Student: The starting design is a nanobody against a bacterial dihydroneopterin aldolase, with both chains numbered sequentially rather than by an antibody scheme.

Target: MPFNDDYIELNNIIAATYLGITPEEQSIKQDILINIKLYKDLKSSAVSDKIEDTINYSDVINYLYYELAKTKFNLIESLAEYLASSLADVFNPYAIELDISKTNPPLDYYPDSKITIHIYRKFKES

Nanobody: QVQLQESGGGLVQAGGSLRLSCAASGSKISNLVVGWYRQAPGKQREFVAISLKYTVNQAGSVKGRFTISRDNAKNTVYLQMNSLEPEDTAVYYCNVNDRGENYWGQGTQVTVSA

Backbone model:
């Protein structure tokens, strides 16, 4: 039986985007940290050894920055949902895991804190 | 700094074809993410097609009918539109991102008559 848990993982992607509800958060791009797993069968591309048969990780990173430059969200989970849907549309994984962290949220009692959400989204069964 | 100029729009009957061009200057498109979007009157701008270095894809509503391609030597991106339907009527925009900044063209009108 082929193994369906294959994925490409990109970790520690540092990006900047408008995110949050406070005036400060909406006026200046904030640093976020993104981790991604794209679930896709890797056997086919391993056999063909052709770059067009796989998910190209530099394309994923460039596309991620492309989408972040076009978007503003109030909520980190809204950003995560959007990115997962957008990545799915372009790269056609059968599932995505996504972590997004705000590394300096404006919380008076938690300086240097990190707020992270994690989502998992499955797109197709076959 | 990047300038984009769309062309190739016009009036066409349903079932017809058009090829849109997006000429870029101020940066080489070979390393950029390039997309096509469209906006019908009273609607939000929607995704049509995207070209990355190795990956291309298009929105489900145009899949099989529209093809994005690029000519890096001419610094130009194309959208070949076949089997056009009245629902494809919109202003079509090309878009690039260069070093974190989005650039949009002024758009080209595509009108598909029944």
């Amino acid at each position: 039986m082929p193994f369906n848990d294959d994925y490409i993982e990109l970790n520690n992607i540092i990006a900047a985007t408008y995110l949050g509800i406070t005036p400060e958060e909406q006026s200046i791009k904030q640093d976020i940290l993104i981790n991604i797993k794209l679930y896709k069968d890797l056997k086919s591309s391993a056999v063909s050894d052709k770059i067009e048969d796989t998910i190209n990780y530099s394309d994923v990173i460039n596309y991620l920055y492309y989408e972040l430059a076009k978007t503003k969200f109030n909520l980190i989970e809204s950003l995560a949902e959007y990115l997962a849907s957008s990545l799915a549309d372009v790269f056609n994984p059968y599932a995505i895991e996504l972590d997004i962290s705000k590394t300096n949220p404006p919380l008076d009692y938690y300086p240097d804190s990190k707020i992270t959400i994690h989502i998992y989204r499955k797109f197709k069964e076959s | 700094q990047v300038q984009l100029q769309e062309s190739g729009g016009g009036l066409v009957q349903a079932g017809g074809s058009l090829r849109l061009s997006c000429a870029a200057s101020g940066s080489k498109i070979s390393n950029l993410v390039v997309g096509w979007y469209r906006q019908a009157p009273g609607k939000q701008r929607e995704f049509v097609a995207i070209s990355l270095k190795y990956t291309v894809n298009q929105a489900g509503s145009v899949k099989g009918r529209f093809t994005i391609s690029r000519d890096n030597a001419k610094n130009t991106v194309y959208l070949q539109m076949n089997s056009l339907e009245p629902e494809d009527t919109a202003v079509y925009y090309c878009n690039v991102n260069d070093r974190g900044e989005n650039y949009w063209g002024q758009g080209t009108q595509v009108t598909v008559s029944a």

How does it sit?

Tutor: It lies against a mostly helical surface. The binder's CDR2 reaches from target Ile51, Asn56 and Asp59 across Tyr63 to Asp89, Val90 and Phe91. Its CDR1, CDR3 and framework Tyr37 gather around target Tyr66, with Lys70 nearby. All structures and binding effects here are computed, and no binder has been made or tested.

Student: The first mutant combines Lys53Arg and Tyr54Phe in CDR2. Both original residues hydrogen-bond to target Asp59 through their backbones, and Tyr54 also rests against target Ile51, Asn56 and Asp59.

Tutor: Predicted binding is weaker, so the starting design remains the parent sequence. The model finds no reliable placement for this mutant, leaving it unclear which edit matters or why.

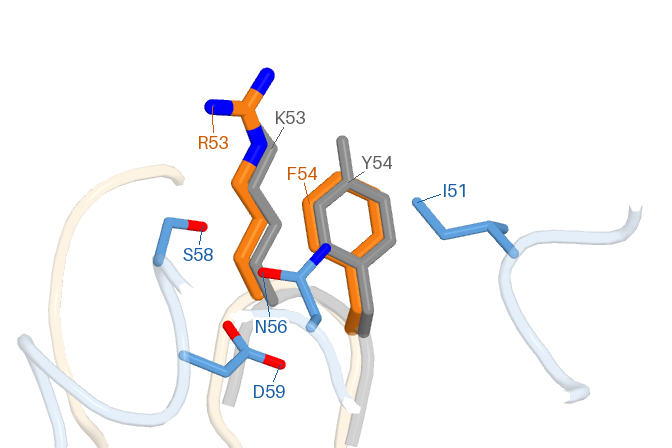
Lys53Arg and Tyr54Phe near target Ile51, Asn56 and Asp59, with old side chains gray, new ones orange and target residues blue. Throughout, dashed lines are the polar contacts of just the one model drawn; the discussion ignores those that don't recur across predictions.

Student: What about Asn97Phe in CDR3, where the asparagine lies against target Tyr66?

Tutor: That is predicted to improve binding, and it enters the parent sequence. Phe97 touches target Tyr65 and Ala69 as well as Tyr66. Its broad, nonpolar ring probably covers this stretch of helix better than a small amide.

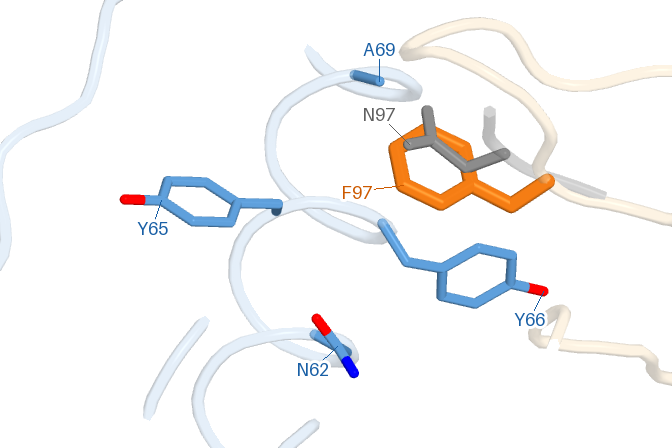
Asn97Phe beside target Tyr65, Tyr66 and Ala69.

Student: Next, Lys53Leu comes with Phe97Pro, changing the residue whose backbone bonds to target Asp59 and the ring on Tyr65, Tyr66 and Ala69.

Tutor: The modelled interface deteriorates sharply, and no dependable pose emerges. Proline removes the ring and constrains the backbone, a plausible cause, though the leucine may contribute.

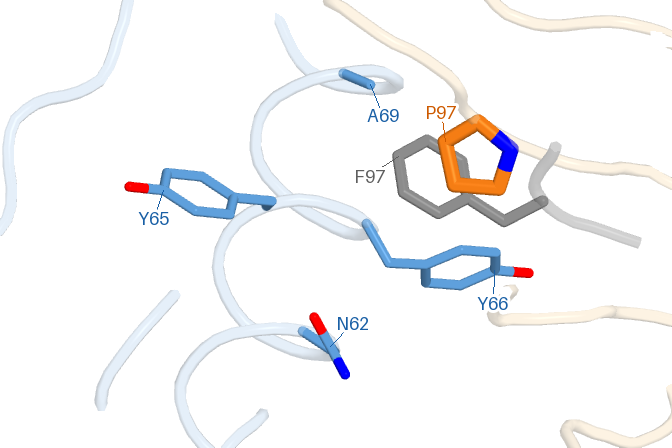
Phe97Pro near target Tyr65, Tyr66 and Ala69.

Student: And Gln58Tyr with Asn102His? Gln58 in CDR2 has no lasting target contact. Asn102 in CDR3 now hydrogen-bonds to the backbone of target Tyr66 and touches Tyr66 and Lys70.

Tutor: The predicted effect is positive, and both edits carry forward. His102 keeps those contacts and adds target Ala69, while Tyr58 still has no stable partner. Elsewhere, binder Tyr37 loses its hydrogen bond to target Lys70, Ile50 its packing on target Val90, and Asn57 its bond to that valine's backbone. The histidine ring's wider reach may explain the gain, but the edits cannot be separated.

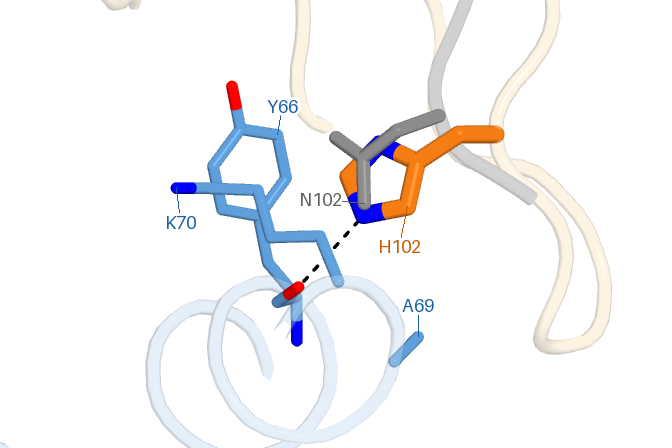
Asn102His beside target Tyr66, Ala69 and Lys70.

Student: What does Lys53Ser do alone, given the lysine's backbone bond to target Asp59?

Tutor: Predicted binding is essentially unchanged, and the parent sequence keeps lysine. Serine makes the same bond, suggesting that the long, charged side chain adds little.

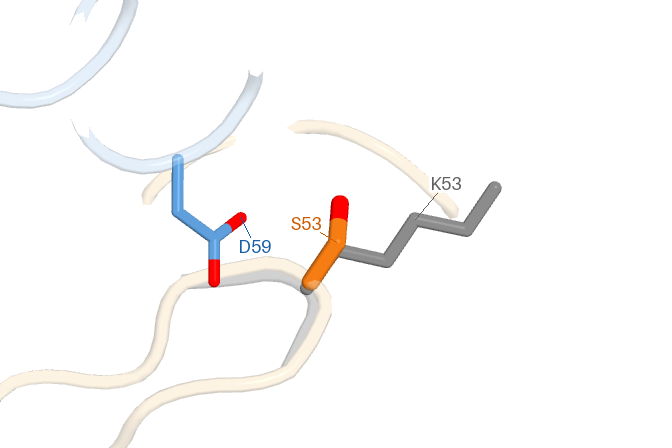
Lys53Ser near target Asp59.

Student: Consider Tyr54Asp with His102Asp. The tyrosine covers target Ile51, Asn56 and Asp59, and the histidine meets target Tyr66, Ala69 and Lys70.

Tutor: This mutant is much less likely to bind, by the model. Asp54 keeps the backbone bond and hydrogen-bonds to target Asn56, but loses the packing and puts negative charge beside Asp59. Asp102 trades the histidine's contacts for a salt bridge to target Lys70, and binder Asn95 loses its hydrogen bond to target Tyr66. Lost packing and repulsion probably outweigh the new polar bonds.

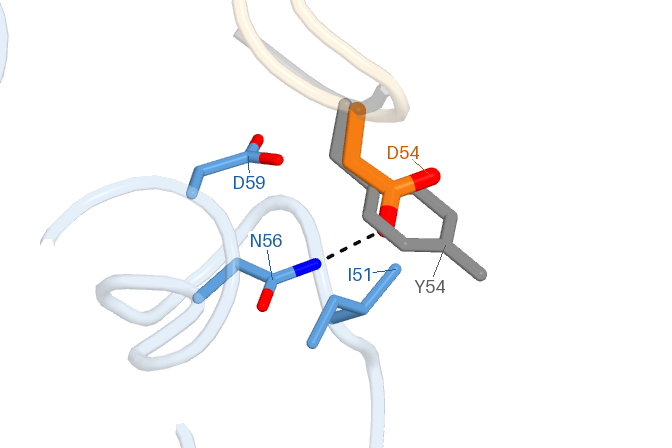
Tyr54Asp near target Ile51, Asn56 and Asp59.

Student: Suppose Lys53Ser comes with Val33Ile. Lys53 bonds to target Asp59 through its backbone, and Val33 in CDR1 now touches only target Tyr66.

Tutor: The modelled interface is about as good as before, so neither edit is kept. Ser53 preserves the bond, and the longer Ile33 also reaches target Asn62. Since the serine alone is neutral, that extra contact seems worth little.

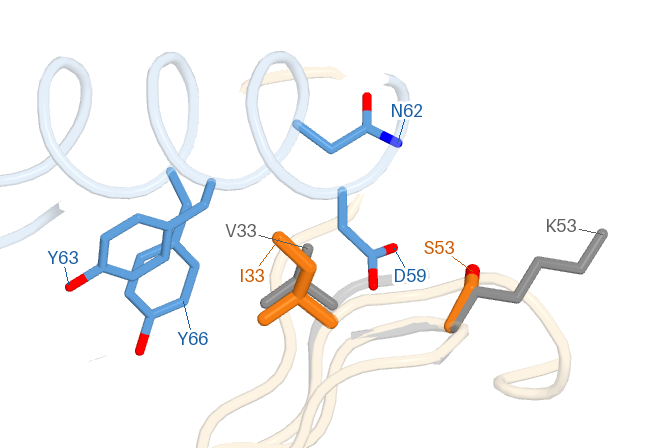
Val33Ile and Lys53Ser with target Asp59, Asn62 and Tyr66.

Student: How about Val33Ile with Tyr54Glu, replacing the valine on target Tyr66 and the ring on target Ile51, Asn56 and Asp59?

Tutor: The pair is predicted to impair binding. Ile33 again reaches target Asn62. Glu54 retains the backbone bond but packs only against target Asn56. As the isoleucine looked neutral before, the likelier cause is exchanging a ring for an acid near target Asp59.

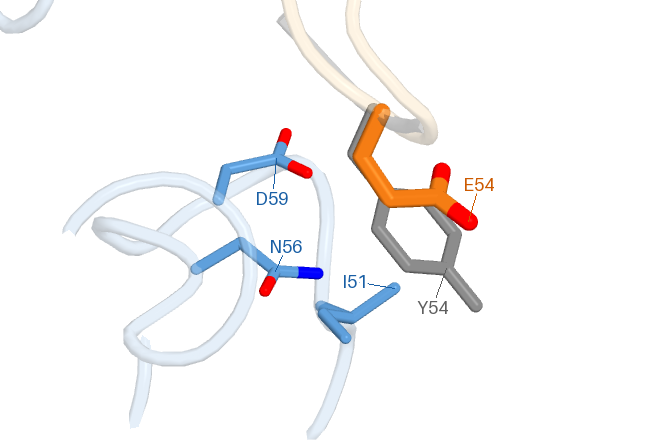
Tyr54Glu near target Ile51, Asn56 and Asp59.

Student: Asn31 in CDR1 makes no consistent contact with the target. What happens with Asn31Gly?

Tutor: Predicted binding stays about level, and the asparagine remains. Glycine finds no partner either, so this position probably lies outside the interface.

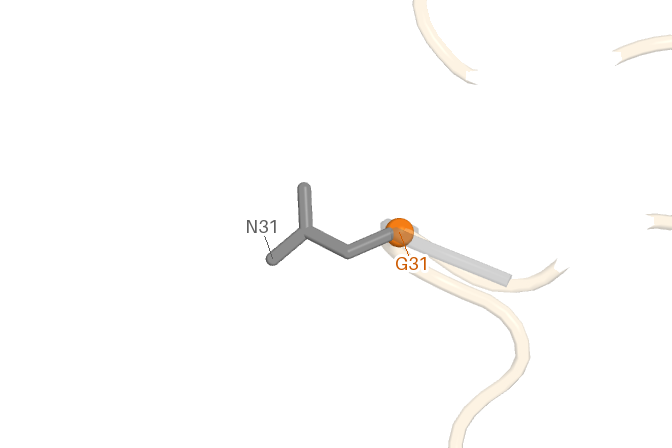
Asn31Gly, with no target residue close enough to be drawn.

Student: Now take Thr55Ile with Asn57Ile in CDR2. Thr55 hydrogen-bonds to target Asp59 through both backbone and side chain, and touches Phe91. Asn57 hydrogen-bonds to target Asp89 and leans on Val90.

Tutor: The predicted effect is strongly negative. Ile55 contacts target Val90 and Phe91, and Ile57 contacts Val90, but their hydrogen bonds are gone. Binder Ile50 also comes away from target Tyr63. Nonpolar contact apparently cannot replace the anchoring on Asp59, and bulk at position 57 may add to the cost.

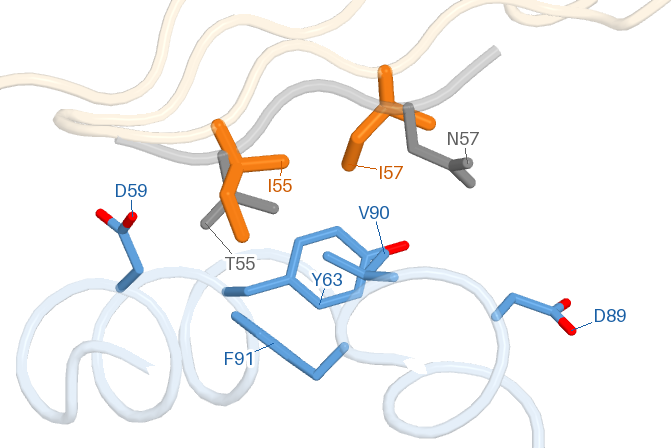
Thr55Ile and Asn57Ile near target Asp59, Asp89, Val90 and Phe91.

Student: What of Tyr54Phe with Asn95Arg? Tyr54 lies on target Ile51, Asn56 and Asp59, while Asn95 in CDR3 hydrogen-bonds to target Tyr66.

Tutor: Predicted binding is far weaker. Phe54 preserves the tyrosine's contacts. Arg95 bonds to and packs against target Tyr66, but brings positive charge close to target Lys70. Repulsion is a reasonable guess, although both mutants containing Phe54 fare poorly, so the missing hydroxyl may matter too.

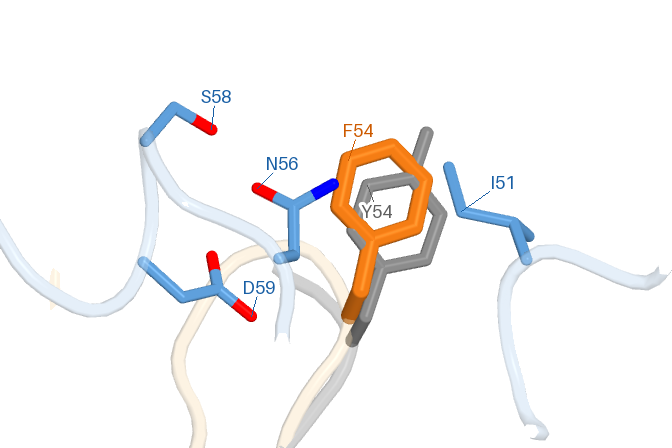
Tyr54Phe near target Ile51, Asn56 and Asp59.

Student: Another mutant joins Val33Ile to Asn57Gly. The valine touches target Tyr66, and the asparagine meets target Asp89 and Val90.

Tutor: The modelled interface improves, and both edits join the parent sequence. Ile33 adds target Asn62, while Gly57 only grazes Asp89 and Val90. Binder Phe47, in the framework, now packs against target Asp89, as do Ile50 against Val90 and Thr55 against Asp59. Removing the side chain may let these neighbours settle closer. The isoleucine's earlier neutrality points toward glycine as the cause, though glycine never appears as a lone edit.

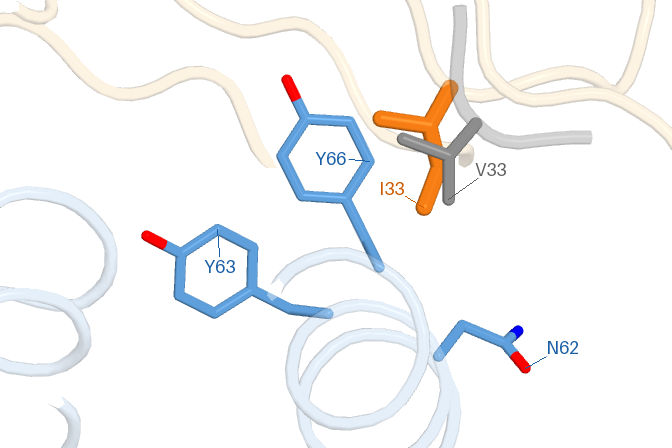
Val33Ile beside target Asn62 and Tyr66.

Student: What about Ile50Val with Leu52Tyr in CDR2? Ile50 sits against target Tyr63, Tyr66 and Val90, and Leu52 against target Asp59 and Tyr63.

Tutor: Together they are predicted to impair binding severely, and the model cannot place the mutant with confidence. Valine might leave a gap or tyrosine might crowd the helix, but there are no trustworthy contacts to tell us.

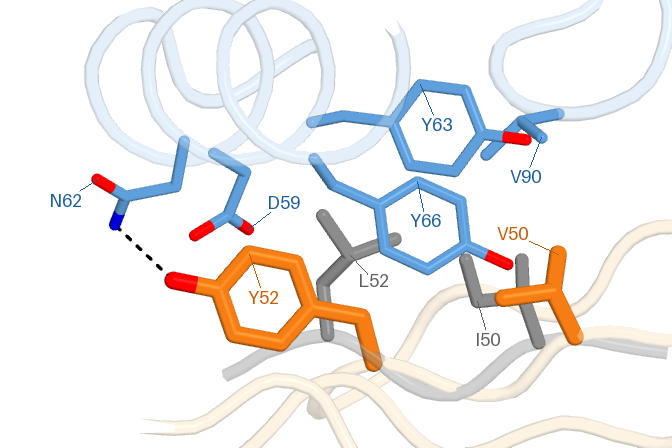
Ile50Val and Leu52Tyr near target Asp59, Tyr63, Tyr66 and Val90.

Student: And Thr55Ile by itself? The threonine hydrogen-bonds to target Asp59 and packs against Asp59 and Phe91.

Tutor: That mutant is less likely to bind, by the model. Ile55 touches target Val90 and Phe91 but loses its hold on Asp59, and binder Phe47 leaves target Asp89. The threonine's hydroxyl probably helps fix the loop to the aspartate, which isoleucine cannot do.

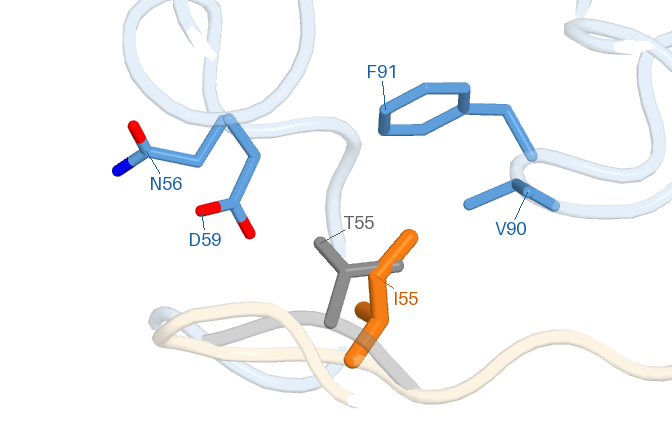
Thr55Ile near target Asp59, Val90 and Phe91.

Student: Gly57 only brushes target Asp89 and Val90. How does Gly57Leu fare?

Tutor: The modelled interface deteriorates greatly. Leu57 packs against target Val90, but the contacts that binder Phe47, Ile50 and Thr55 gained alongside glycine all disappear. A bulky side chain seems to prop the surfaces apart, which also fits the earlier mutant containing Ile57.

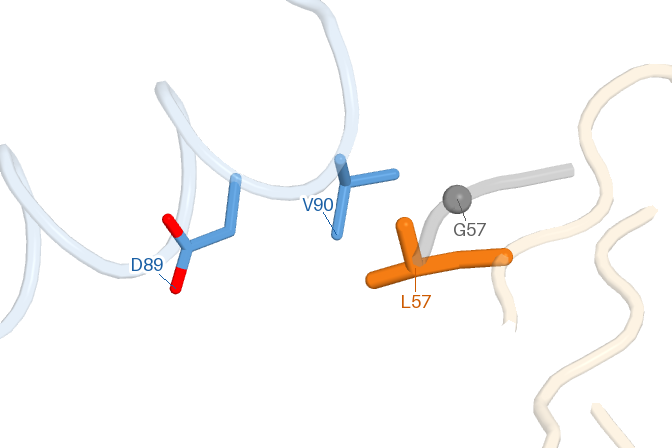
Gly57Leu beside target Asp89 and Val90.

Student: What about Gly100Ile in CDR3, where glycine scarcely reaches target Ala69?

Tutor: There is no appreciable change in predicted binding, so glycine stays. Isoleucine hardly meets that alanine either, suggesting that the position is too peripheral for added bulk to count.

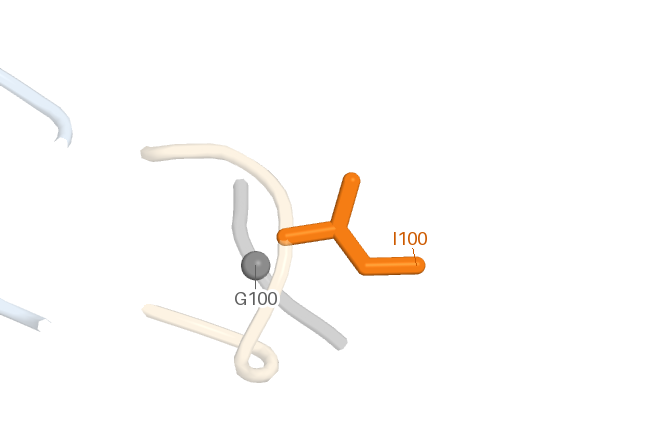
Gly100Ile, with no target residue near enough to be shown.

Student: Which design comes out best overall?

Tutor: The one carrying Val33Ile, Asn57Gly, Gln58Tyr, Asn97Phe and Asn102His. Its predicted binding is far stronger than the starting design's, and its interface is modelled with confidence.

Final nanobody: QVQLQESGGGLVQAGGSLRLSCAASGSKISNLIVGWYRQAPGKQREFVAISLKYTVGYAGSVKGRFTISRDNAKNTVYLQMNSLEPEDTAVYYCNVFDRGEHYWGQGTQVTVSA

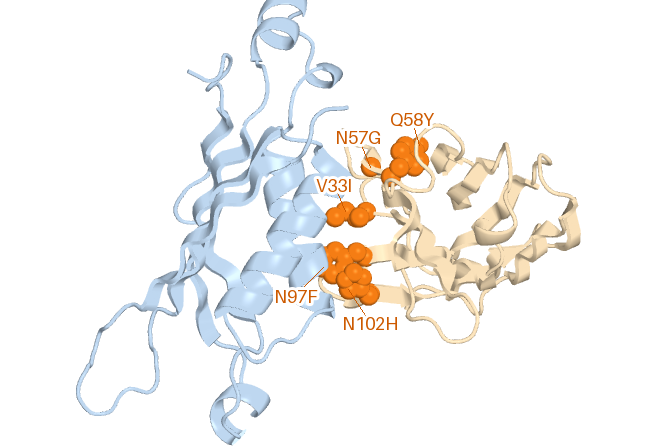
The final complex, with the target pale blue, the binder pale orange and side chains that differ from the start as orange spheres.

Student: So what does this target want from a binder?

Tutor: The predictions favor rings along the helix bearing target Tyr66: phenylalanine at binder position 97 and, less certainly, histidine at 102. Binder Tyr37 and Asn95 supply hydrogen bonds to that tyrosine, while aliphatic Ile33, Ile50 and Leu52 cover the surface around target Asn62, Tyr63 and Tyr66.

Target Asp59 is the polar anchor, held by the backbone of binder residues 53 to 55 and the hydroxyl of Thr55. Position 53 accepts lysine or serine, while 54 does best as tyrosine, reaching target Ile51. Glycine is favored at 57, apparently leaving room for close packing on target Asp89 and Val90.

The predictions argue against bulk at binder position 57 and isoleucine at 55. From paired edits, they also caution against acids at 54 or 102, arginine at 95 near target Lys70, proline at 97, and resizing the side chains at 50 and 52.